# Single substitutions in a minibinder against a DeoR-like sensor domain

The target was a bacterial protein containing the C-terminal sensor domain of a DeoR-like transcriptional repressor. The sequence used may represent just one domain of it.

Target sequence: MPEWYRISRSAAGLVRPGQVVILDGGTTAVQVARHLAPDLRATIVTHSPAIAVELVAHPLVEVVVLGGRLFKHSVVSVGAAVIEAAGQVRADTFFMGVTGIHPEAGLSTGDLEEAHVKRALSRRAAETFVLASSEKLHAASAYVIAPLSEVSGLIVEAKVPEELAAPFERAGLTVLRA

The site was a largely helical surface combining aromatic, small nonpolar and charged side chains. The binder, 66 residues long, lay against it with two helices joined by a loop.

Starting binder: SEEYRRQTEALLAIVQNWLAGMMAEFNAVLAKITSPDDRREFQEFMRAQEANFQAVIDEAKRKLAQ

Predicted starting complex, target first:
Amino acid sequence: MPEWYRISRSAAGLVRPGQVVILDGGTTAVQVARHLAPDLRATIVTHSPAIAVELVAHPLVEVVVLGGRLFKHSVVSVGAAVIEAAGQVRADTFFMGVTGIHPEAGLSTGDLEEAHVKRALSRRAAETFVLASSEKLHAASAYVIAPLSEVSGLIVEAKVPEELAAPFERAGLTVLRA
Amino acid sequence: SEEYRRQTEALLAIVQNWLAGMMAEFNAVLAKITSPDDRREFQEFMRAQEANFQAVIDEAKRKLAQ
């Protein structure tokens, strides 16, 4: 089973009726949308056109799409328009994708514009959970999103060794094992 | 109206193409799963996703038949 399957299912299980949830763009976050229960009544906010199209099939979820300049490599909106539109949103939860999460270096990604958007979105949510497959742990990429103090938790696969998860727990993150 | 009909036909085409691409992606993933229990679980997930999109397709077709 690919790690994203259980990680995304676990993330979808955290969404409660009536909540406003921001889904990041990326392969794992699209799978969160696919795991939402068909009877769920919630609002999904996203800057990912792929998530928006995925949720056409969901009967009860409301979708708010944050528009802007399309960054074609990741198929997400970026730039000042997305950040301004995010200012109009107060969310319960943000599910964030990363290229790396590191106990000292924090959260990072491979594109500067994406780093700005992810940081802005995290600041509009009461809680942020990072969705990370095991290769993302103890890794860092070129552009800093935020320090670990800016996020609430981390969702990893259950098989991740305790020694890899423990530094994040010591940093104050809730580590959820999918 | 004729415009409403055209919009419904366009939606149907978009959803059908999205479903076909998603199922092809899922079949490629399934081919790499070796555990029998995991294969059954992933197949149930695939059927659930297919059912969600099929419901949209069926509704669109029902509207076009009116």

One part of the site came from the beginning of the target chain, including Met1, Trp4, Tyr5, Arg6 and Arg9. Another centred on target Arg34 and His35, and a third included target Ala50, Val53, Glu54 and Ala57.

All structures and binding effects were predicted from computer models, not measured. Each variant carried one substitution in the current lead, the best design so far, and was compared with it. The starting binder was the first lead.

## 1. Phe45 to Leu

With Leu in place of Phe45, the binder was predicted to fall far short of the current lead. In helix 2, Phe45 had rested against target Tyr5, Arg34 and His35, spanning two parts of the site. The variant gave no reliable bound structure, so its contacts were unknown. Leucine kept the hydrophobic character, but probably lacked the reach and flat face of the ring.

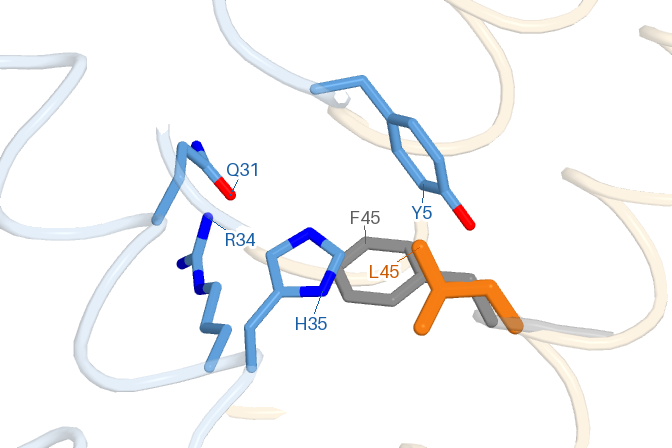
Phe45 to Leu overlaid on the lead's pose, with the old side chain gray, the new one orange, and target Tyr5, Gln31, Arg34 and His35 blue. Here and below, any dashes link polar atoms that lie close in one sampled model; a bond that most other predictions lack is treated as absent in the text.

## 2. Glu41 to Val

The Glu41 to Val variant showed reduced predicted binding. From helix 2, Glu41 had formed salt bridges with target Arg6 and Arg9 and a hydrogen bond to Tyr5. Valine retained only the packing against target Met1 and Tyr5, while binder Phe45 gained contact with target Trp4. The lost polar bonds may have mattered, as may valine's branching next to the backbone, which suits helices poorly.

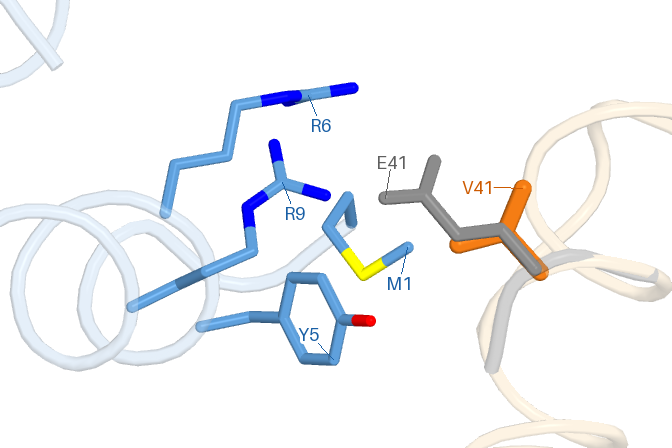
Glu41 to Val, with target Met1, Tyr5, Arg6 and Arg9.

## 3. Leu11 to His

Once Leu11 was changed to His, the binder was expected to bind much less strongly. Leu11, in helix 1, had only grazed target Val56, and the variant could not be placed with confidence. So slight a contact did not explain the loss. One possibility was that leucine helped stabilize the binder's own fold.

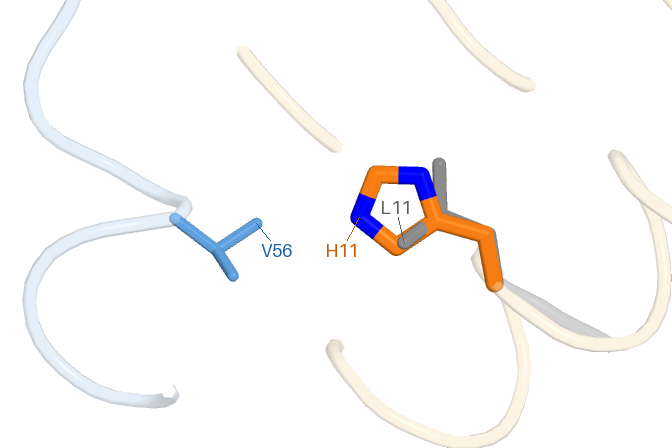
Leu11 to His overlaid on the lead's pose, with target Val56.

## 4. Val56 to Tyr

In the models, the Val56 to Tyr variant seemed to bind about as strongly as the current lead. Binder Val56, in helix 2, had touched target Ala57, and tyrosine reached both that residue and the target's own Val56. The broader contact brought no clear advantage, so valine stayed.

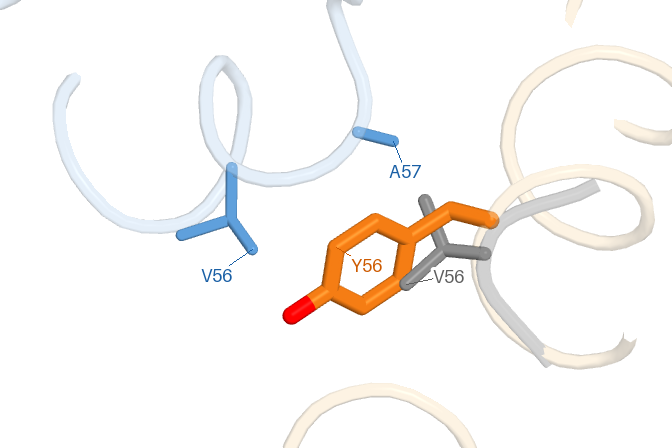
Binder Val56 to Tyr, with target Val56 and Ala57.

## 5. Glu25 to Leu

Changing Glu25 to Leu was predicted to make binding far worse. This helix 1 glutamate had formed a salt bridge with target Arg34, a residue also contacted by binder Met22, Phe26, Phe45 and Gln49. No dependable complex emerged with leucine. A likely reason was that the substitution left a closely surrounded positive charge without its negative partner.

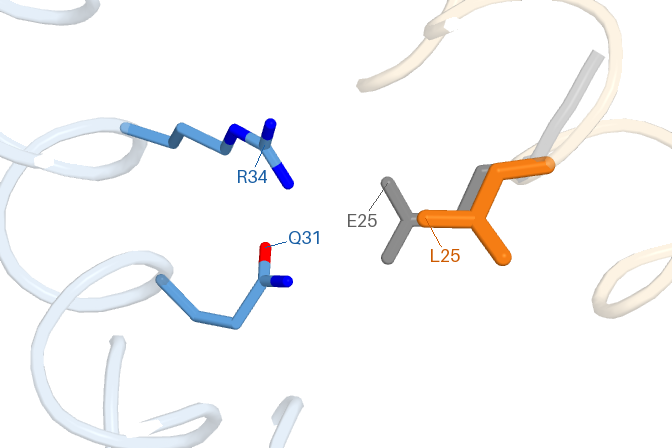
Glu25 to Leu overlaid on the lead's pose, with target Gln31 and Arg34.

## 6. Glu41 to Lys

With Lys replacing Glu41, the binder underperformed the current lead by a wide predicted margin, and its position on the target was uncertain. The substitution put a positive charge where glutamate had paired with target Arg6 and Arg9. Repulsion from those arginines would plausibly have cost more than the simple removal of charge by valine.

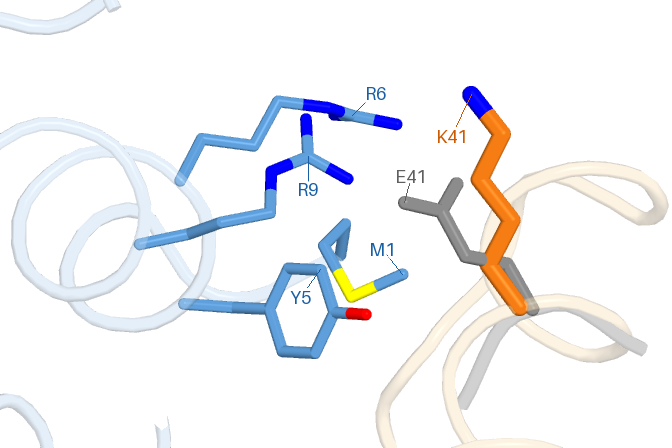
Glu41 to Lys overlaid on the lead's pose, with target Met1, Tyr5, Arg6 and Arg9.

## 7. Phe26 to Arg

The Phe26 to Arg variant showed sharply reduced computed binding. The helix 1 phenylalanine had lain against target Arg34, a favorable kind of pairing between an aromatic ring and a cation. The models did not settle on a bound arrangement for the variant. A second arginine presumably removed that packing and brought like charges together.

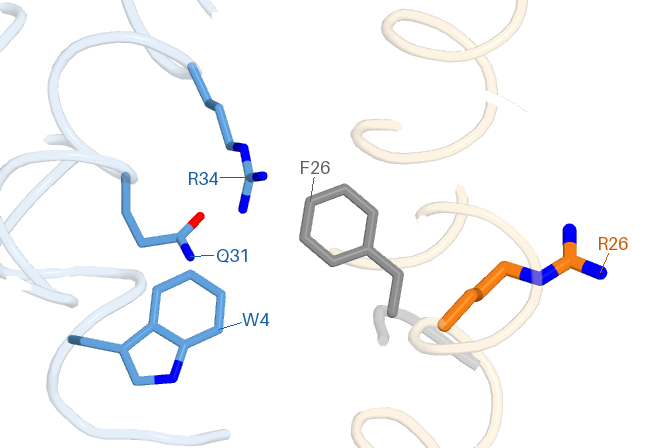
Phe26 to Arg overlaid on the lead's pose, with target Trp4, Gln31 and Arg34.

## 8. Phe53 to Ser

When Phe53 was changed to Ser, the binder was expected to hold the target less strongly. The ring, in helix 2, had covered target Glu54 and Ala57, whereas serine made no persistent contact. Although serine can form hydrogen bonds, it was probably too short to reach the glutamate or replace the packing.

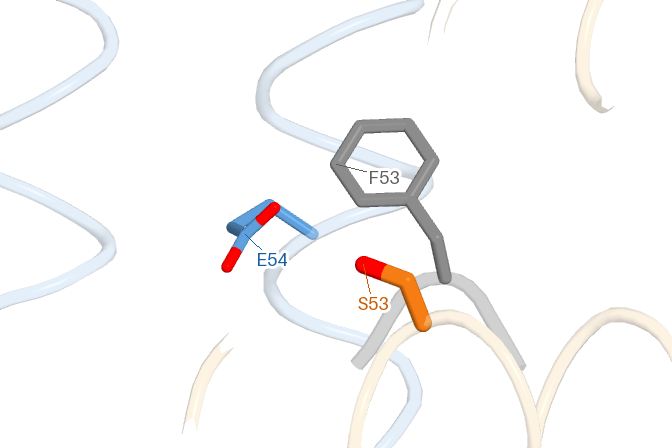
Phe53 to Ser, with the earlier binder overlaid on the variant's pose beside target Glu54.

## 9. Glu41 to Asn

The Glu41 to Asn variant appeared, by prediction, to bind far less strongly than the current lead. No trustworthy structure showed what became of the contacts with target Met1, Tyr5, Arg6 and Arg9. Asparagine is short, neutral and a poor helix former, so it may have given up the salt bridges without offering nonpolar surface or helical stability in return.

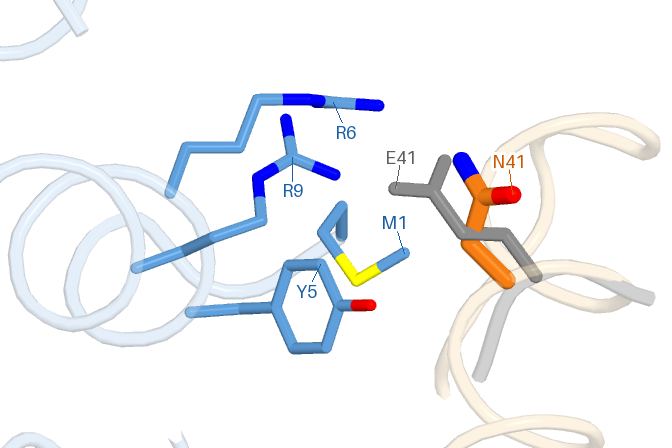
Glu41 to Asn overlaid on the lead's pose, with target Met1, Tyr5, Arg6 and Arg9.

## 10. Phe45 to Ile

Changing Phe45 to Ile made the modelled binding far worse. Like leucine, isoleucine yielded no convincing complex. The two results suggested that hydrophobicity alone was insufficient here, and that the surface formed by target Tyr5, Arg34 and His35 favored the size and shape of an aromatic ring.

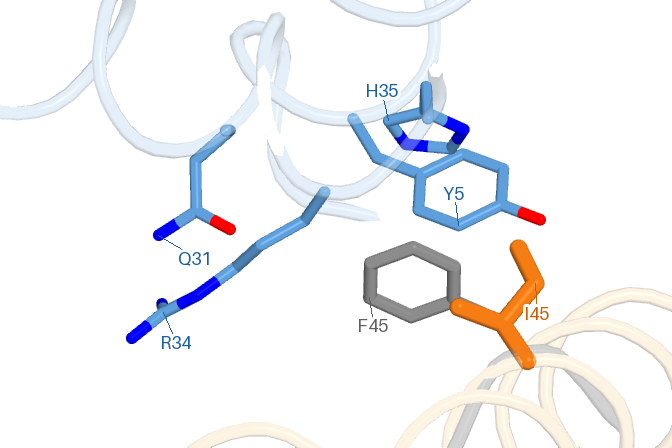
Phe45 to Ile overlaid on the lead's pose, with target Tyr5, Gln31, Arg34 and His35.

## 11. Trp18 to Val

With Val in place of Trp18, the binder roughly matched the current lead in predicted binding. The helix 1 tryptophan had leaned on target Ala50 and Val53 and donated a hydrogen bond to Glu54. Valine only brushed target Val53 and Glu54, and binder Phe53 also lost its contact with that glutamate. The contacts did not explain why this cost so little. Trp18 was retained.

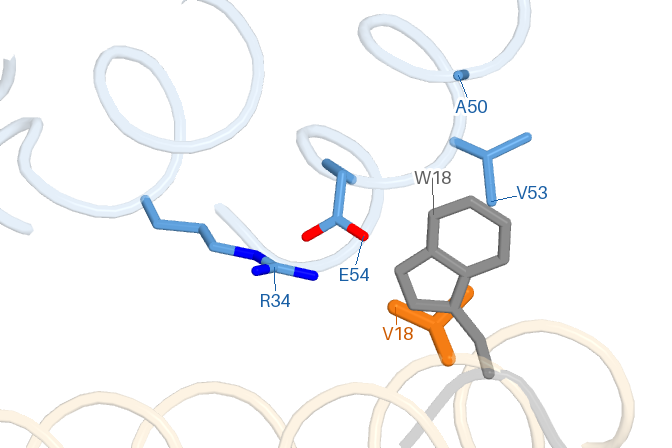
Trp18 to Val, with target Arg34, Ala50, Val53 and Glu54.

## 12. Phe53 to His

The Phe53 to His variant showed improved predicted binding and became the current lead. Histidine preserved the packing against target Ala57 and formed a hydrogen bond to target Glu54, which phenylalanine had merely touched. Binder Trp18 also gained packing against that glutamate. Taken with the serine result, this suggested that the position benefited from a polar group on a side chain large enough to reach the target.

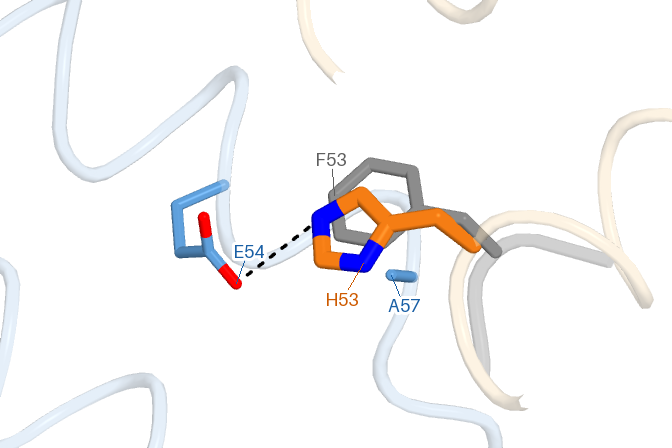
Phe53 to His, with target Glu54 and Ala57.

## 13. Val56 to Ala

After Val56 was changed to Ala, the binder was expected to bind about as strongly as the current lead. Alanine still met target Ala57, and binder Ile33, in the loop, picked up target Pro2. With both tyrosine and alanine tolerated, size seemed to matter little at binder position 56. The substitution was not carried forward.

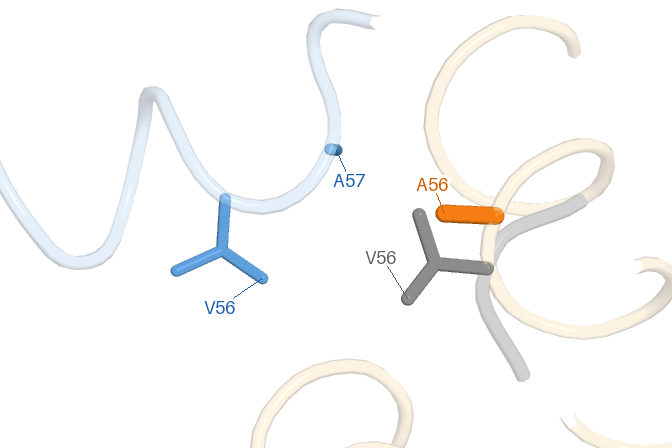
Binder Val56 to Ala, with target Val56 and Ala57.

## 14. Asn52 to Arg

In the models, the Asn52 to Arg variant bound more strongly than the current lead. Asn52, in helix 2, had scarcely reached target Ala57. Arginine lay along target Ala57 and His58 and hydrogen-bonded to the backbone of Leu36, while binder Ile33 gained contact with target Pro2. Its length probably let it supply both packing and a distant hydrogen bond. Arg52 joined His53 in the lead.

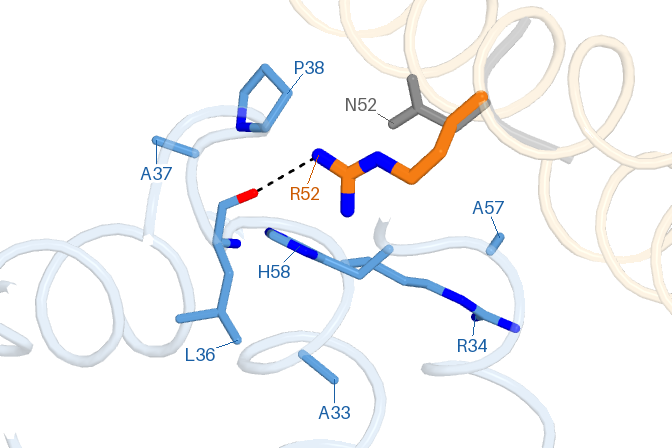
Asn52 to Arg, with target Ala33, Arg34, Leu36, Ala37, Pro38, Ala57 and His58.

## 15. Phe42 to Ile

Changing Phe42 to Ile left the binder predicted to bind about equally well. The helix 2 ring had contacted target Met1, Trp4 and Tyr5, and isoleucine kept Met1 and Tyr5. Binder Phe26 lost contact with target Arg34, as did binder Ile33 with target Met1 and Pro2. A new hydrogen bond from binder Asp38 to the backbone of target Met1 may have offset these losses. The lead kept Phe42.

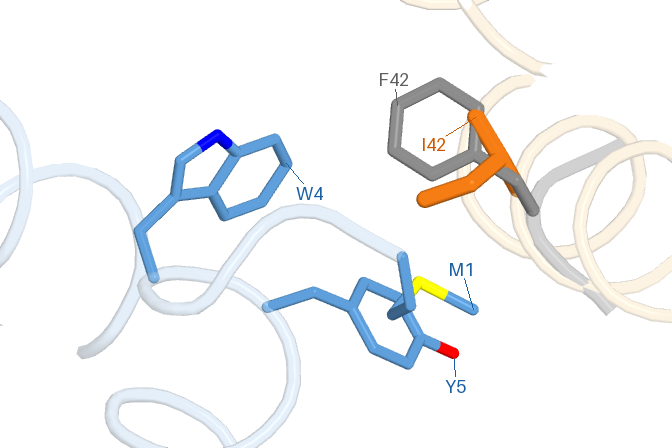
Phe42 to Ile, with target Met1, Trp4 and Tyr5.

## 16. Glu41 to Leu

With Leu replacing Glu41, the binder was computed to be about level with the current lead, which stayed unchanged. Leucine gave up glutamate's polar bonds and only skimmed target Met1, Tyr5, Arg6 and Arg9. Target Trp4 gained contact with binder Phe45 and lost it with binder Val29.

Salt bridges from position 41 therefore seemed dispensable, at least in this lead. Leucine favors helices more than valine or asparagine does and lacks lysine's charge, which could explain the series. However, those variants lacked His53 and Arg52, which may have cushioned the change here.

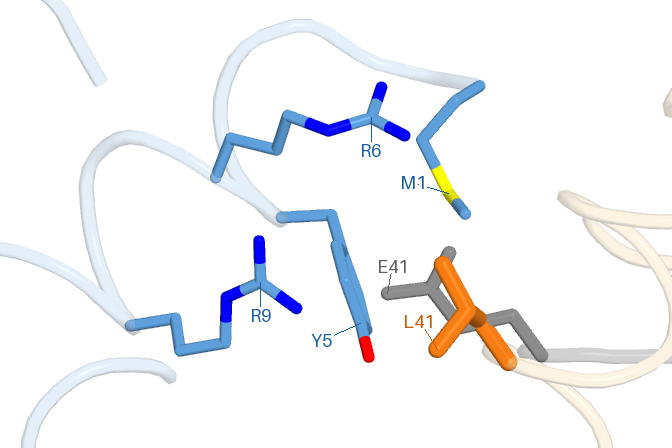
Glu41 to Leu, with target Met1, Tyr5, Arg6 and Arg9.

## 17. Gln49 to Asn

The Gln49 to Asn variant showed stronger predicted binding and became the current lead. At this helix 2 position, both amides touched target Arg34 and hydrogen-bonded to its backbone. Elsewhere, binder Phe45 gained target Trp4, and binder Ile33 lost target Pro2. The shorter side chain may have let the helix sit more snugly, though the contacts alone did not establish a cause.

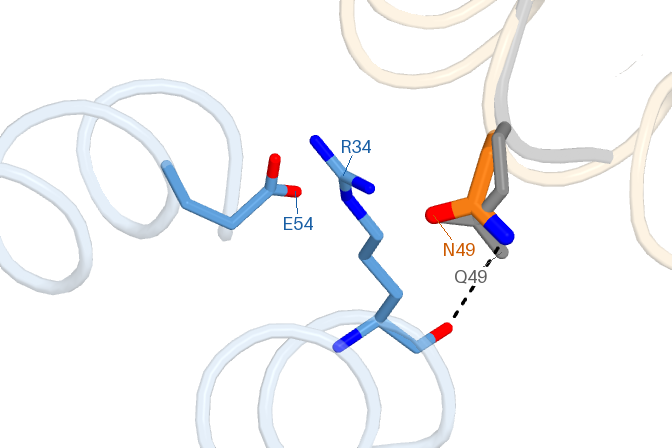
Gln49 to Asn, with target Arg34 and Glu54.

## 18. Asp38 to Lys

Once Asp38 was changed to Lys, the binder was expected to bind far less strongly, and the substitution was dropped. Asp38, early in helix 2, had touched target Met1 and formed a salt bridge with target Arg6. The variant had no well-defined placement on the target. Reversing the charge probably turned that attraction into repulsion.

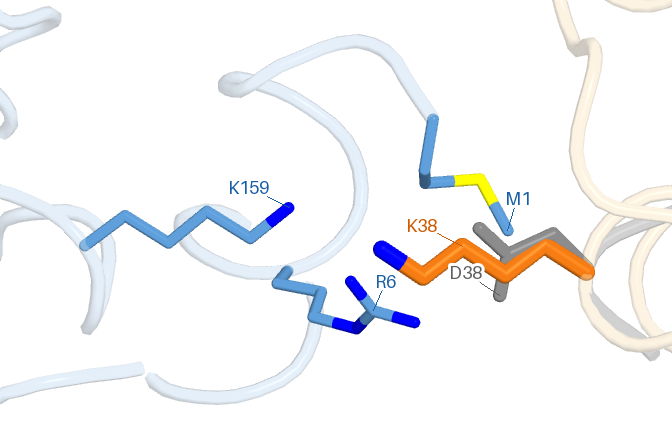
Asp38 to Lys overlaid on the lead's pose, with target Met1, Arg6 and Lys159.

## The final design and the target's preferences

The best design was variant 17, which combined Phe53 to His, Asn52 to Arg and Gln49 to Asn. It was predicted to bind far better than the starting binder, and its interface was modelled with confidence.

Final binder: SEEYRRQTEALLAIVQNWLAGMMAEFNAVLAKITSPDDRREFQEFMRANEARHQAVIDEAKRKLAQ

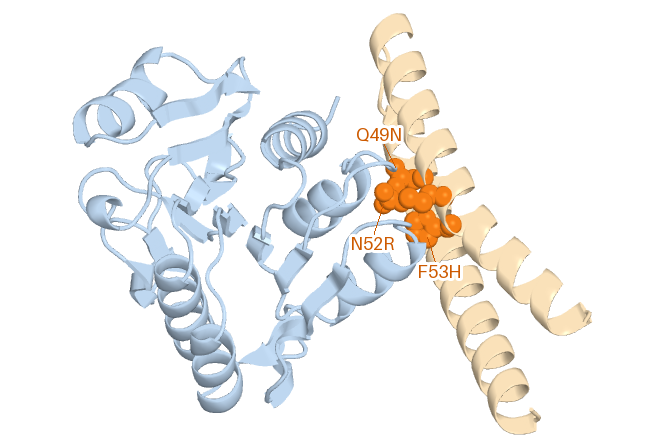
The whole final complex, with the target pale blue, the binder pale orange and the side chains that differ from the start as orange spheres.

Around target Arg34, the predictions favored a negative charge and aromatic packing, supplied by binder Glu25, Phe26 and Phe45. Leucine at 25, arginine at 26, and leucine or isoleucine at 45 were all very costly. Near target Arg6 and Arg9, they favored aspartate at binder position 38 and glutamate at 41, where leucine was also tolerated in a later lead. They disfavored lysine at either position, and valine or asparagine at 41.

Further along helix 2, the predictions favored hydrogen-bonding side chains of suitable length. These were a short amide at 49 for the backbone of target Arg34, a polar ring at 53 for target Glu54, where serine seemed too small, and a long arginine at 52. In the final model, that arginine bonded to the backbones of target Ala33 and Leu36 and formed a salt bridge with Glu54.

Binder positions 18, 42 and 56 accepted the substitutions tried despite touching the target, whereas position 11 strongly preferred leucine to histidine with hardly any contact. Overall, the predictions favored a binder that kept its aromatic rings around target Arg34, avoided placing positive charges directly against the target's arginines, and reached the nearby backbone and Glu54 with hydrogen bonds.